Q: What chemical problem does this site pose? The target is the DUF1949 domain-containing protein from Catenovulum sediminis, and the binder is a 70-residue helical minibinder.
Target sequence: MQRFFSSLFELDIFTRSLDSLNSNQTCQHCACSNSWVSHGFIYRQSGLKVGKRILCANRYGKSGCGRTLALYLSDFIPNRHYSFSVIWAFVLSLLQGSTVEQAYYSAIGHGHFSHRQAYRWLSALYAQLGLFRSWLARLNLNLLDTGYLNFRSTRLAVLLSTLASFAQRFTNISSIQAGLNCRFC
Starting binder sequence: SENERLRREMLRAGLAAGRRAGMSEAELRRFRRVLLKFFVGLRESERDSGETMSIAAAVPFVLRHFLASQ

In silico complex, binder last:
Amino acid sequence: MQRFFSSLFELDIFTRSLDSLNSNQTCQHCACSNSWVSHGFIYRQSGLKVGKRILCANRYGKSGCGRTLALYLSDFIPNRHYSFSVIWAFVLSLLQGSTVEQAYYSAIGHGHFSHRQAYRWLSALYAQLGLFRSWLARLNLNLLDTGYLNFRSTRLAVLLSTLASFAQRFTNISSIQAGLNCRFC
Amino acid sequence: SENERLRREMLRAGLAAGRRAGMSEAELRRFRRVLLKFFVGLRESERDSGETMSIAAAVPFVLRHFLASQ
């Protein structure tokens, strides 16, 4: 899947190469090939560029359906108010033995507000647990036994064991969402 | 020229990677055309942005996107 990219430079190269790659990038809605063209940038409300759209063109000799596909930076999590790097800092802190509260404050850089958002982050990660395990199985990777399962394990211990396998596998976190073909959480 | 040197290296490394990936001769002919067009786009993007992508990084990138559509 080509939905996540490590940089705007990679996005630009991919979109400039659409004519050479068009036969290889079929539209999921109409199955047309050779229809993709650039269709502007995607911004956060802050004005920060976080991606680019491509259009399945239906004009000027192209037989597409007119729908768009979003191409995102790998640090961007679509439809979320947090970046992947912030969530990953939270995960790494948990893997190092921090409490949920400590990991949250370490990730956001301050500690005087409620850490209730951390449990919403955990909930989002739990919702993806099946996807994470399925993807690791396709990569023929085993879950790390970090000792989190040695006692009456919580859902947290299972999640952390799974995420530890990501941390071992991916020293460059920008490739995780590119490999998953969907948002991390 | 430097551009010609990089183009030849892109083709050599790209086609070698395509063979390792099990491409037929027909697939390699299509992939060669893709590599050449990709190289032009890469050089234009580098000129416009000032950023660069090594051939070592470019080959896996284009191969991944070529294979994903098969």

A: The site is mostly helical, and it mixes two kinds of surface. The target's F5, F9, I13 and F14 offer greasy, largely aromatic surface, while its E10, D12 and R16 put charges right beside it. Further along, S20 and N24 are polar. A binder has to cover the greasy part without leaving the charges badly matched. The starting design does this with helix 2, helix 3 and the loop between them. Everything said here about structure or binding is a computer prediction; none of it has been measured.

Q: Round one changes S to A at position 45, on helix 2. Does the mutation leave the binding affinity of the binder intact?

A: No, predicted affinity actually increases, so A45 joins the baseline. S45 packs against the target's F9 and hydrogen-bonds to its D12. A45 keeps the F9 contact and gives up the hydrogen bond, and the binder's S69 also loses one to the backbone of N24. A small nonpolar side chain may simply suit the surface beside F9 better than a hydroxyl does, though the contacts alone don't show why the gain outweighs the losses.

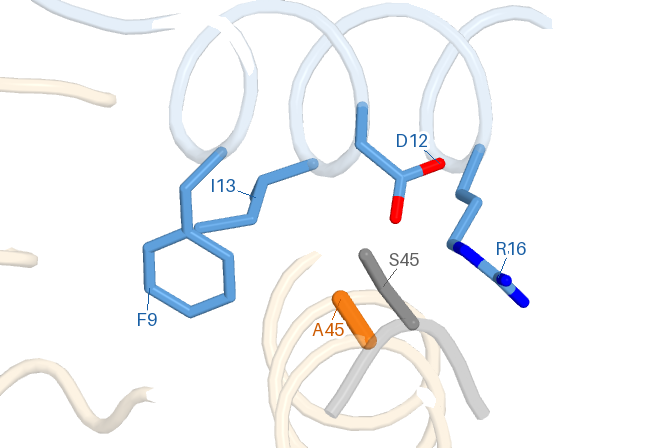
S45A, with the old side chain in gray, the new one in orange and the target's F9, D12, I13 and R16 in blue. Only one of the repeated predictions is pictured each time, with dashes for its possible hydrogen bonds; the discussion ignores those that don't recur across predictions.

Q: Next, E to L at position 51, in the loop between helices 2 and 3. Does binding survive the mutation intact?

A: No, it is predicted to weaken severely, and the baseline keeps E51. In the baseline, E51 rests against the target's F9. With L51 the model no longer places the binder with any confidence, so there are no new contacts to read. A greasy side chain near a phenylalanine sounds reasonable on paper, and nothing in the contacts explains the collapse.

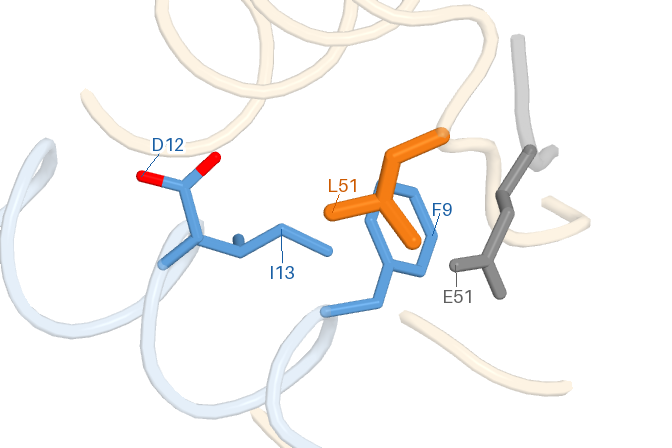
E51L, with the variant laid onto the earlier design's pose, near the target's F9, D12 and I13.

Q: The same position again, this time E to Q. Does the E51Q variant retain less affinity for the target than the baseline?

A: No, it is predicted to retain about the same, and E51 stays. Q51 is close to E51 in size but carries no charge, and it still packs on the target's F9. The likely reading is that the negative charge contributes little here.

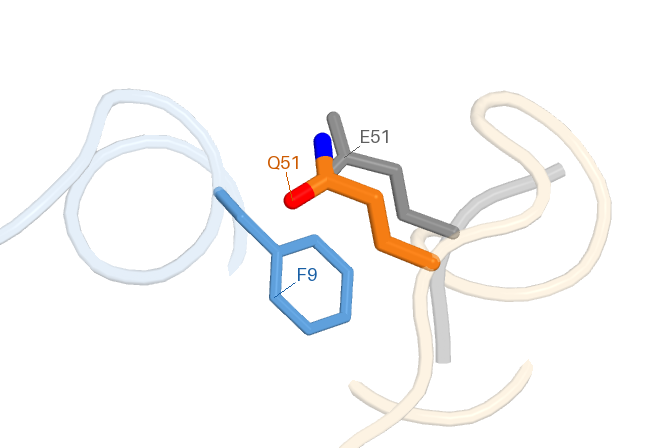
E51Q beside the target's F9.

Q: Now R to D at position 64, on helix 3. Is this an upgrade over the baseline for binding?

A: No, it's a steep downgrade by prediction, and R64 is kept. R64 makes only marginal contact with the target's E10 and A178, yet with D64 the confident placement of the binder is gone. The mutation swaps a positive charge for a negative one near the acidic E10, so repulsion is a plausible cause.

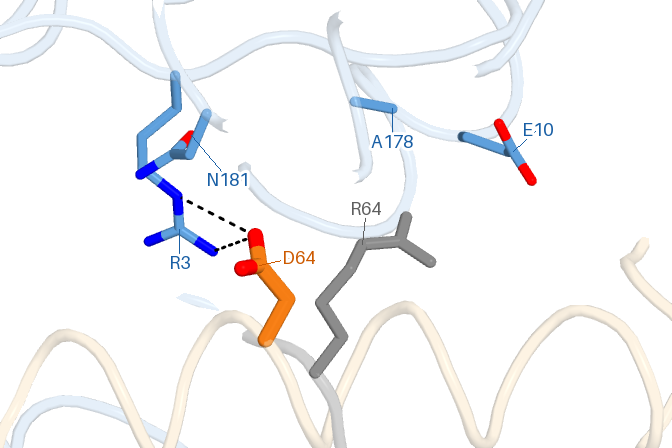
R64D, with the target's R3, E10, A178 and N181.

Q: On helix 2, R33 becomes N. Does the R33N variant hold on to the target more tightly?

A: Seemingly not; its predicted grip stays similar, and the baseline is unchanged. R33 only grazes the target's N24, and N33 has no lasting contact at all. Elsewhere, A45 picks up packing on the target's R16. Losing so slight a contact probably costs little.

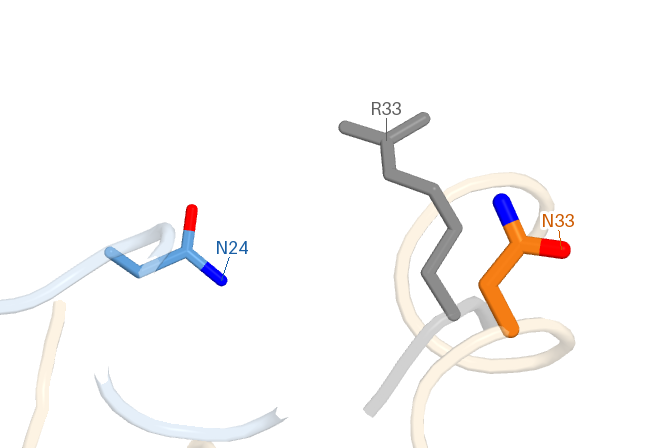
R33N near the target's N24.

Q: Back to the loop, with M to L at position 53. Does the mutation leave binding affinity intact?

A: No, predicted affinity drops drastically, and M53 stays. M53 packs against three target residues, F9, E10 and I13. With L53 the model loses its confident pose. Both side chains are nonpolar, so greasiness alone can't be what counts; the longer, unbranched shape of methionine may matter.

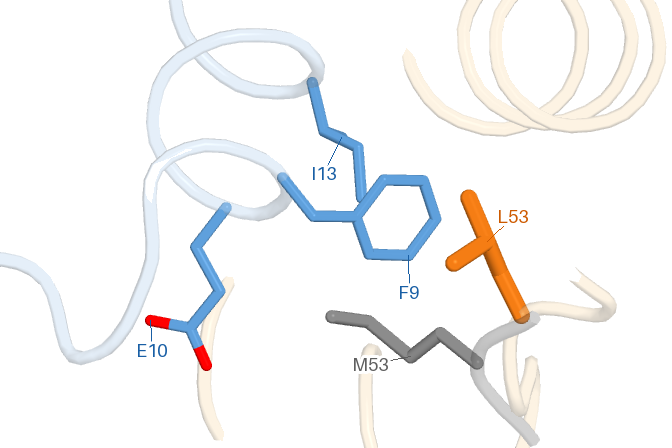
M53L, with the variant laid onto the earlier design's pose, near the target's F9, E10 and I13.

Q: Position 58, on helix 3, goes from A to F. Does binding survive that intact?

A: Yes, and it is predicted to improve, so F58 joins A45 in the baseline. Neither A58 nor F58 has a steady contact with the target. The one change at the interface is that the binder's L42 now also packs on the target's F9. Any benefit from F58 itself is therefore presumably indirect, and the contacts don't say how it arises.

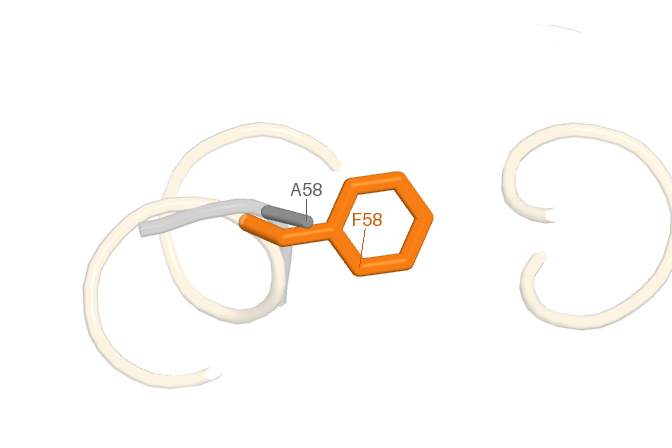
A58F, where no target residue is close enough to be drawn.

Q: F61, also on helix 3, becomes Y. Does this variant retain less affinity than the baseline?

A: No, it is predicted to retain about the same, and F61 stays. F61 packs on the target's F5, E10 and I13. Y61 keeps all three contacts and adds hydrogen bonds to the backbone of E10 and F14. The aromatic ring is preserved, which fits the steady result, but the extra hydrogen bonds bring no visible gain.

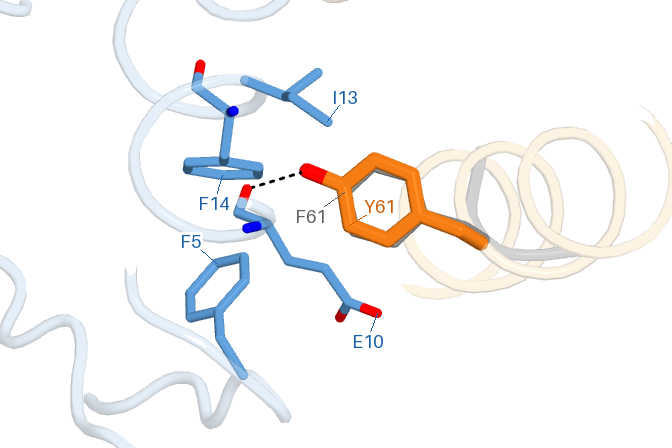
F61Y among the target's F5, E10, I13 and F14.

Q: Then D to G at position 48, on helix 2. Is it an upgrade for binding?

A: No, it's a sideways move in the predictions, and D48 remains. D48 forms a salt bridge with the target's R16, and G48, having no side chain, touches nothing steadily. A45 gains packing on the target's D12. This salt bridge looks dispensable, perhaps because surface charges are already well satisfied by water.

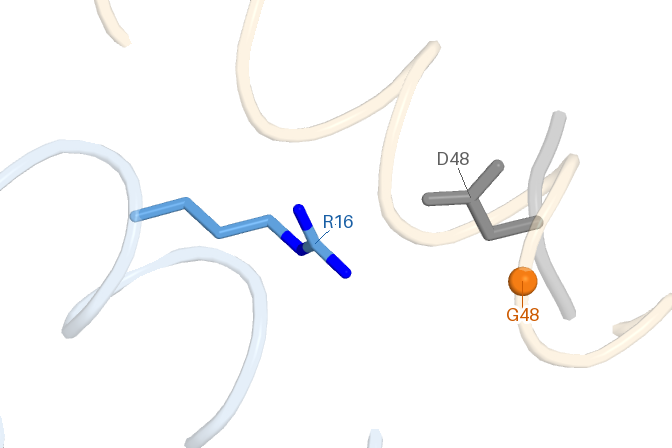
D48G near the target's R16.

Q: Position 61 once more, F to H. Does the F61H variant hold on to the target more tightly?

A: Seemingly not; its predicted grip loosens, and F61 stays. H61 still packs on the target's F5 and E10 and hydrogen-bonds to the backbone of E10, but it loses I13. Around it, A45 gains R16 and S69 gains N24, while V34 lets go of N24. Histidine's ring is smaller and more polar than phenylalanine's, so it probably suits this greasy surface less well.

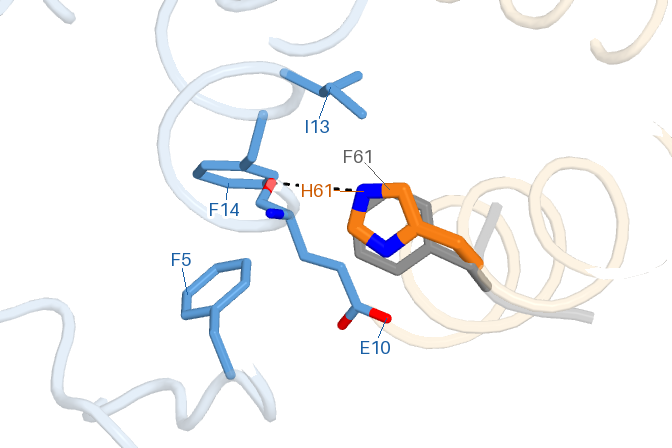
F61H among the target's F5, E10, I13 and F14.

Q: On helix 3, H65 becomes V. Does that leave affinity intact?

A: No, predicted affinity increases, and V65 enters the baseline with A45 and F58. H65 hydrogen-bonds to the target's R3 and packs on F5 and F14. V65 gives up R3 and F5, keeps F14, and adds Q2 and L21. Nearby, A68 now pairs backbone to backbone with the target's M1 and packs on Q2; A45 gains R16, and V34 loses N24. A nonpolar side chain is a natural match for F14 and L21, which may be part of the gain.

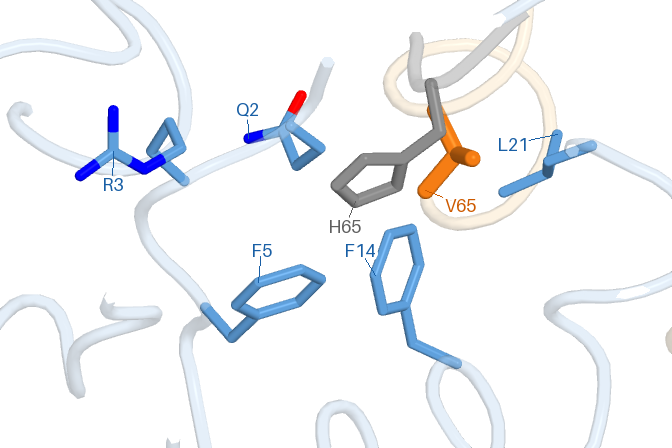
H65V, with the target's Q2, R3, F5, F14 and L21.

Q: Position 51 returns, now E to K. Does binding survive the mutation intact?

A: Yes, it is predicted to stay intact, with no improvement, so E51 is retained. K51 packs on the target's F9 just as E51 does. Reversing the charge changes little, which suggests that charge is not what matters at this spot.

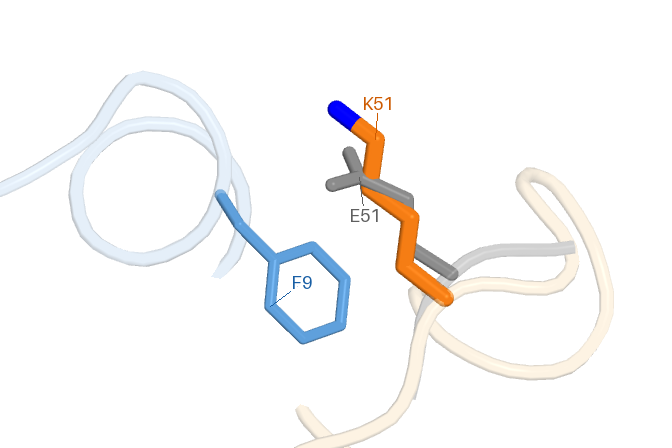
E51K beside the target's F9.

Q: And F61 to R? Does the F61R variant retain less affinity than the baseline?

A: Yes, it is predicted to retain far less, and F61 stays. F61 packs on the target's F5, E10 and I13; with R61 the model finds no placement it trusts. A charged side chain is a poor replacement for an aromatic ring facing F5 and I13, which is the likeliest reason.

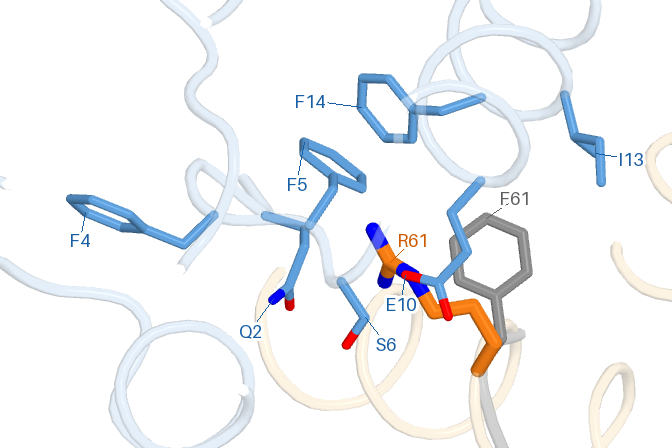
F61R, with the variant laid onto the earlier design's pose, near the target's Q2, F4, F5, S6, E10, I13 and F14.

Q: K37, on helix 2, becomes H. Is this an upgrade?

A: No, the predictions make it a sideways move, and K37 is kept. Both K37 and H37 pack on the target's S20, and V34 gains a contact with L21. With the main contact unchanged, a similar result is no surprise.

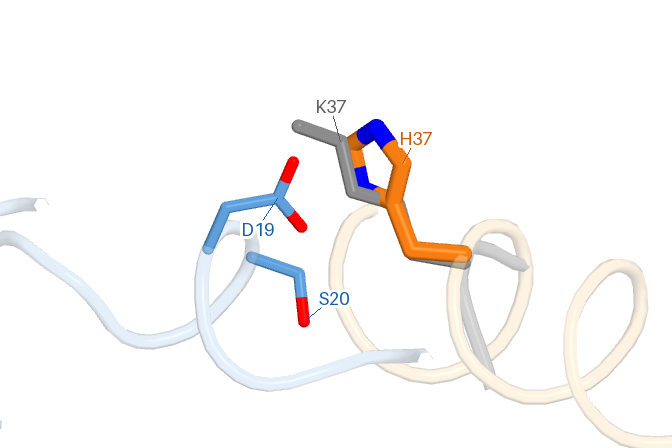
K37H near the target's D19 and S20.

Q: Position 51 again, E to V. Does the E51V variant hold on more tightly?

A: Seemingly not; its predicted grip stays similar, and E51 remains. V51 also packs on the target's F9. A nonpolar side chain is evidently tolerated here, so greasiness by itself can't account for the collapse with L51.

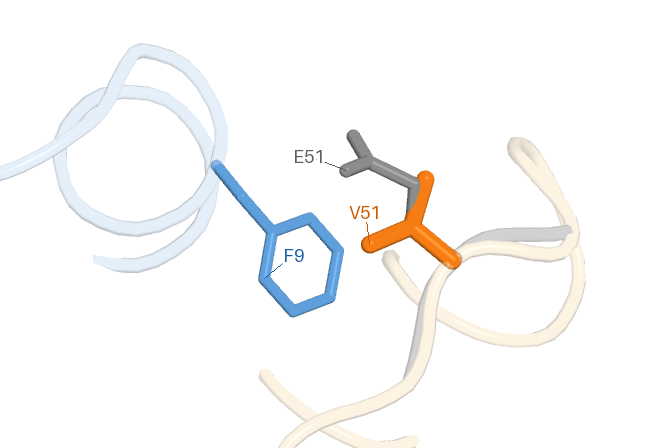
E51V beside the target's F9.

Q: V65 is now in the baseline. Does changing it to Q leave affinity intact?

A: No, predicted affinity drops, and V65 stays. Q65 hydrogen-bonds to the target's R3 and still packs on F14, but the contacts with Q2 and L21 disappear. A68 also loses both its backbone pairing with M1 and its packing on Q2. A polar side chain probably pays more to be buried here than the R3 hydrogen bond returns.

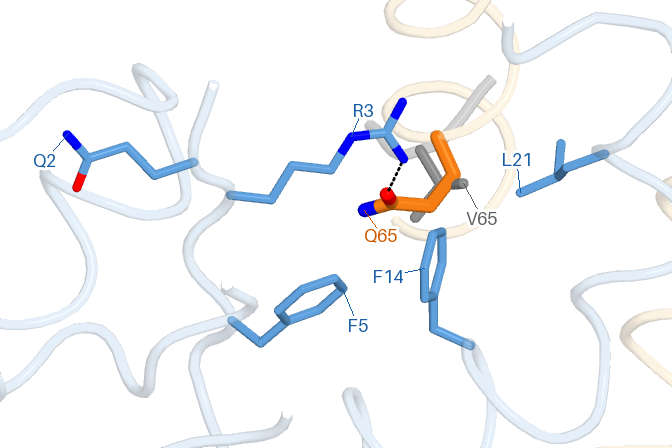
V65Q, with the target's Q2, R3, F5, F14 and L21.

Q: Which design comes out best overall?

A: The one carrying S45A, A58F and H65V together, predicted to bind far better than the start.
Final binder sequence: SENERLRREMLRAGLAAGRRAGMSEAELRRFRRVLLKFFVGLREAERDSGETMSIAAFVPFVLRVFLASQ

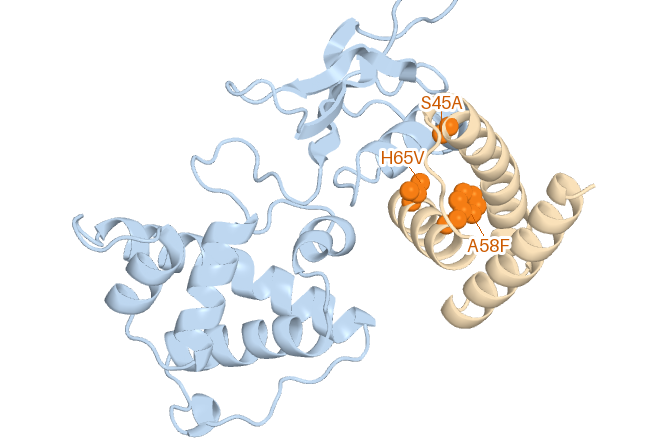
The whole final complex, with the target in pale blue, the binder in pale orange and the side chains that differ from the start as orange spheres.

Q: So what does this target want from a binder?

A: The predictions favor a greasy core with well-placed charge at its edge. Position 61 wants an aromatic ring against the target's F5 and I13: F and Y do equally well, H is weaker and R is ruinous. Position 65 favors nonpolar V over H or Q, even though both of those can reach R3. Position 53 favors M, and L is not an adequate substitute.

Position 45 does well with a small nonpolar residue near F9. At position 64, avoid a negative charge: in the final model R64 forms a salt bridge with the target's E10, though D is the only replacement tried. Position 51 accepts E, Q, K or V but not L, for reasons that remain unclear. Positions 33, 37 and 48 tolerate the single changes tried, including loss of the salt bridge to R16. F58 helps without touching the target, a reminder that a useful mutation need not sit at the interface.

The broader lesson is to protect the greasy contacts first, and not to assume that an added hydrogen bond or salt bridge will pay for itself.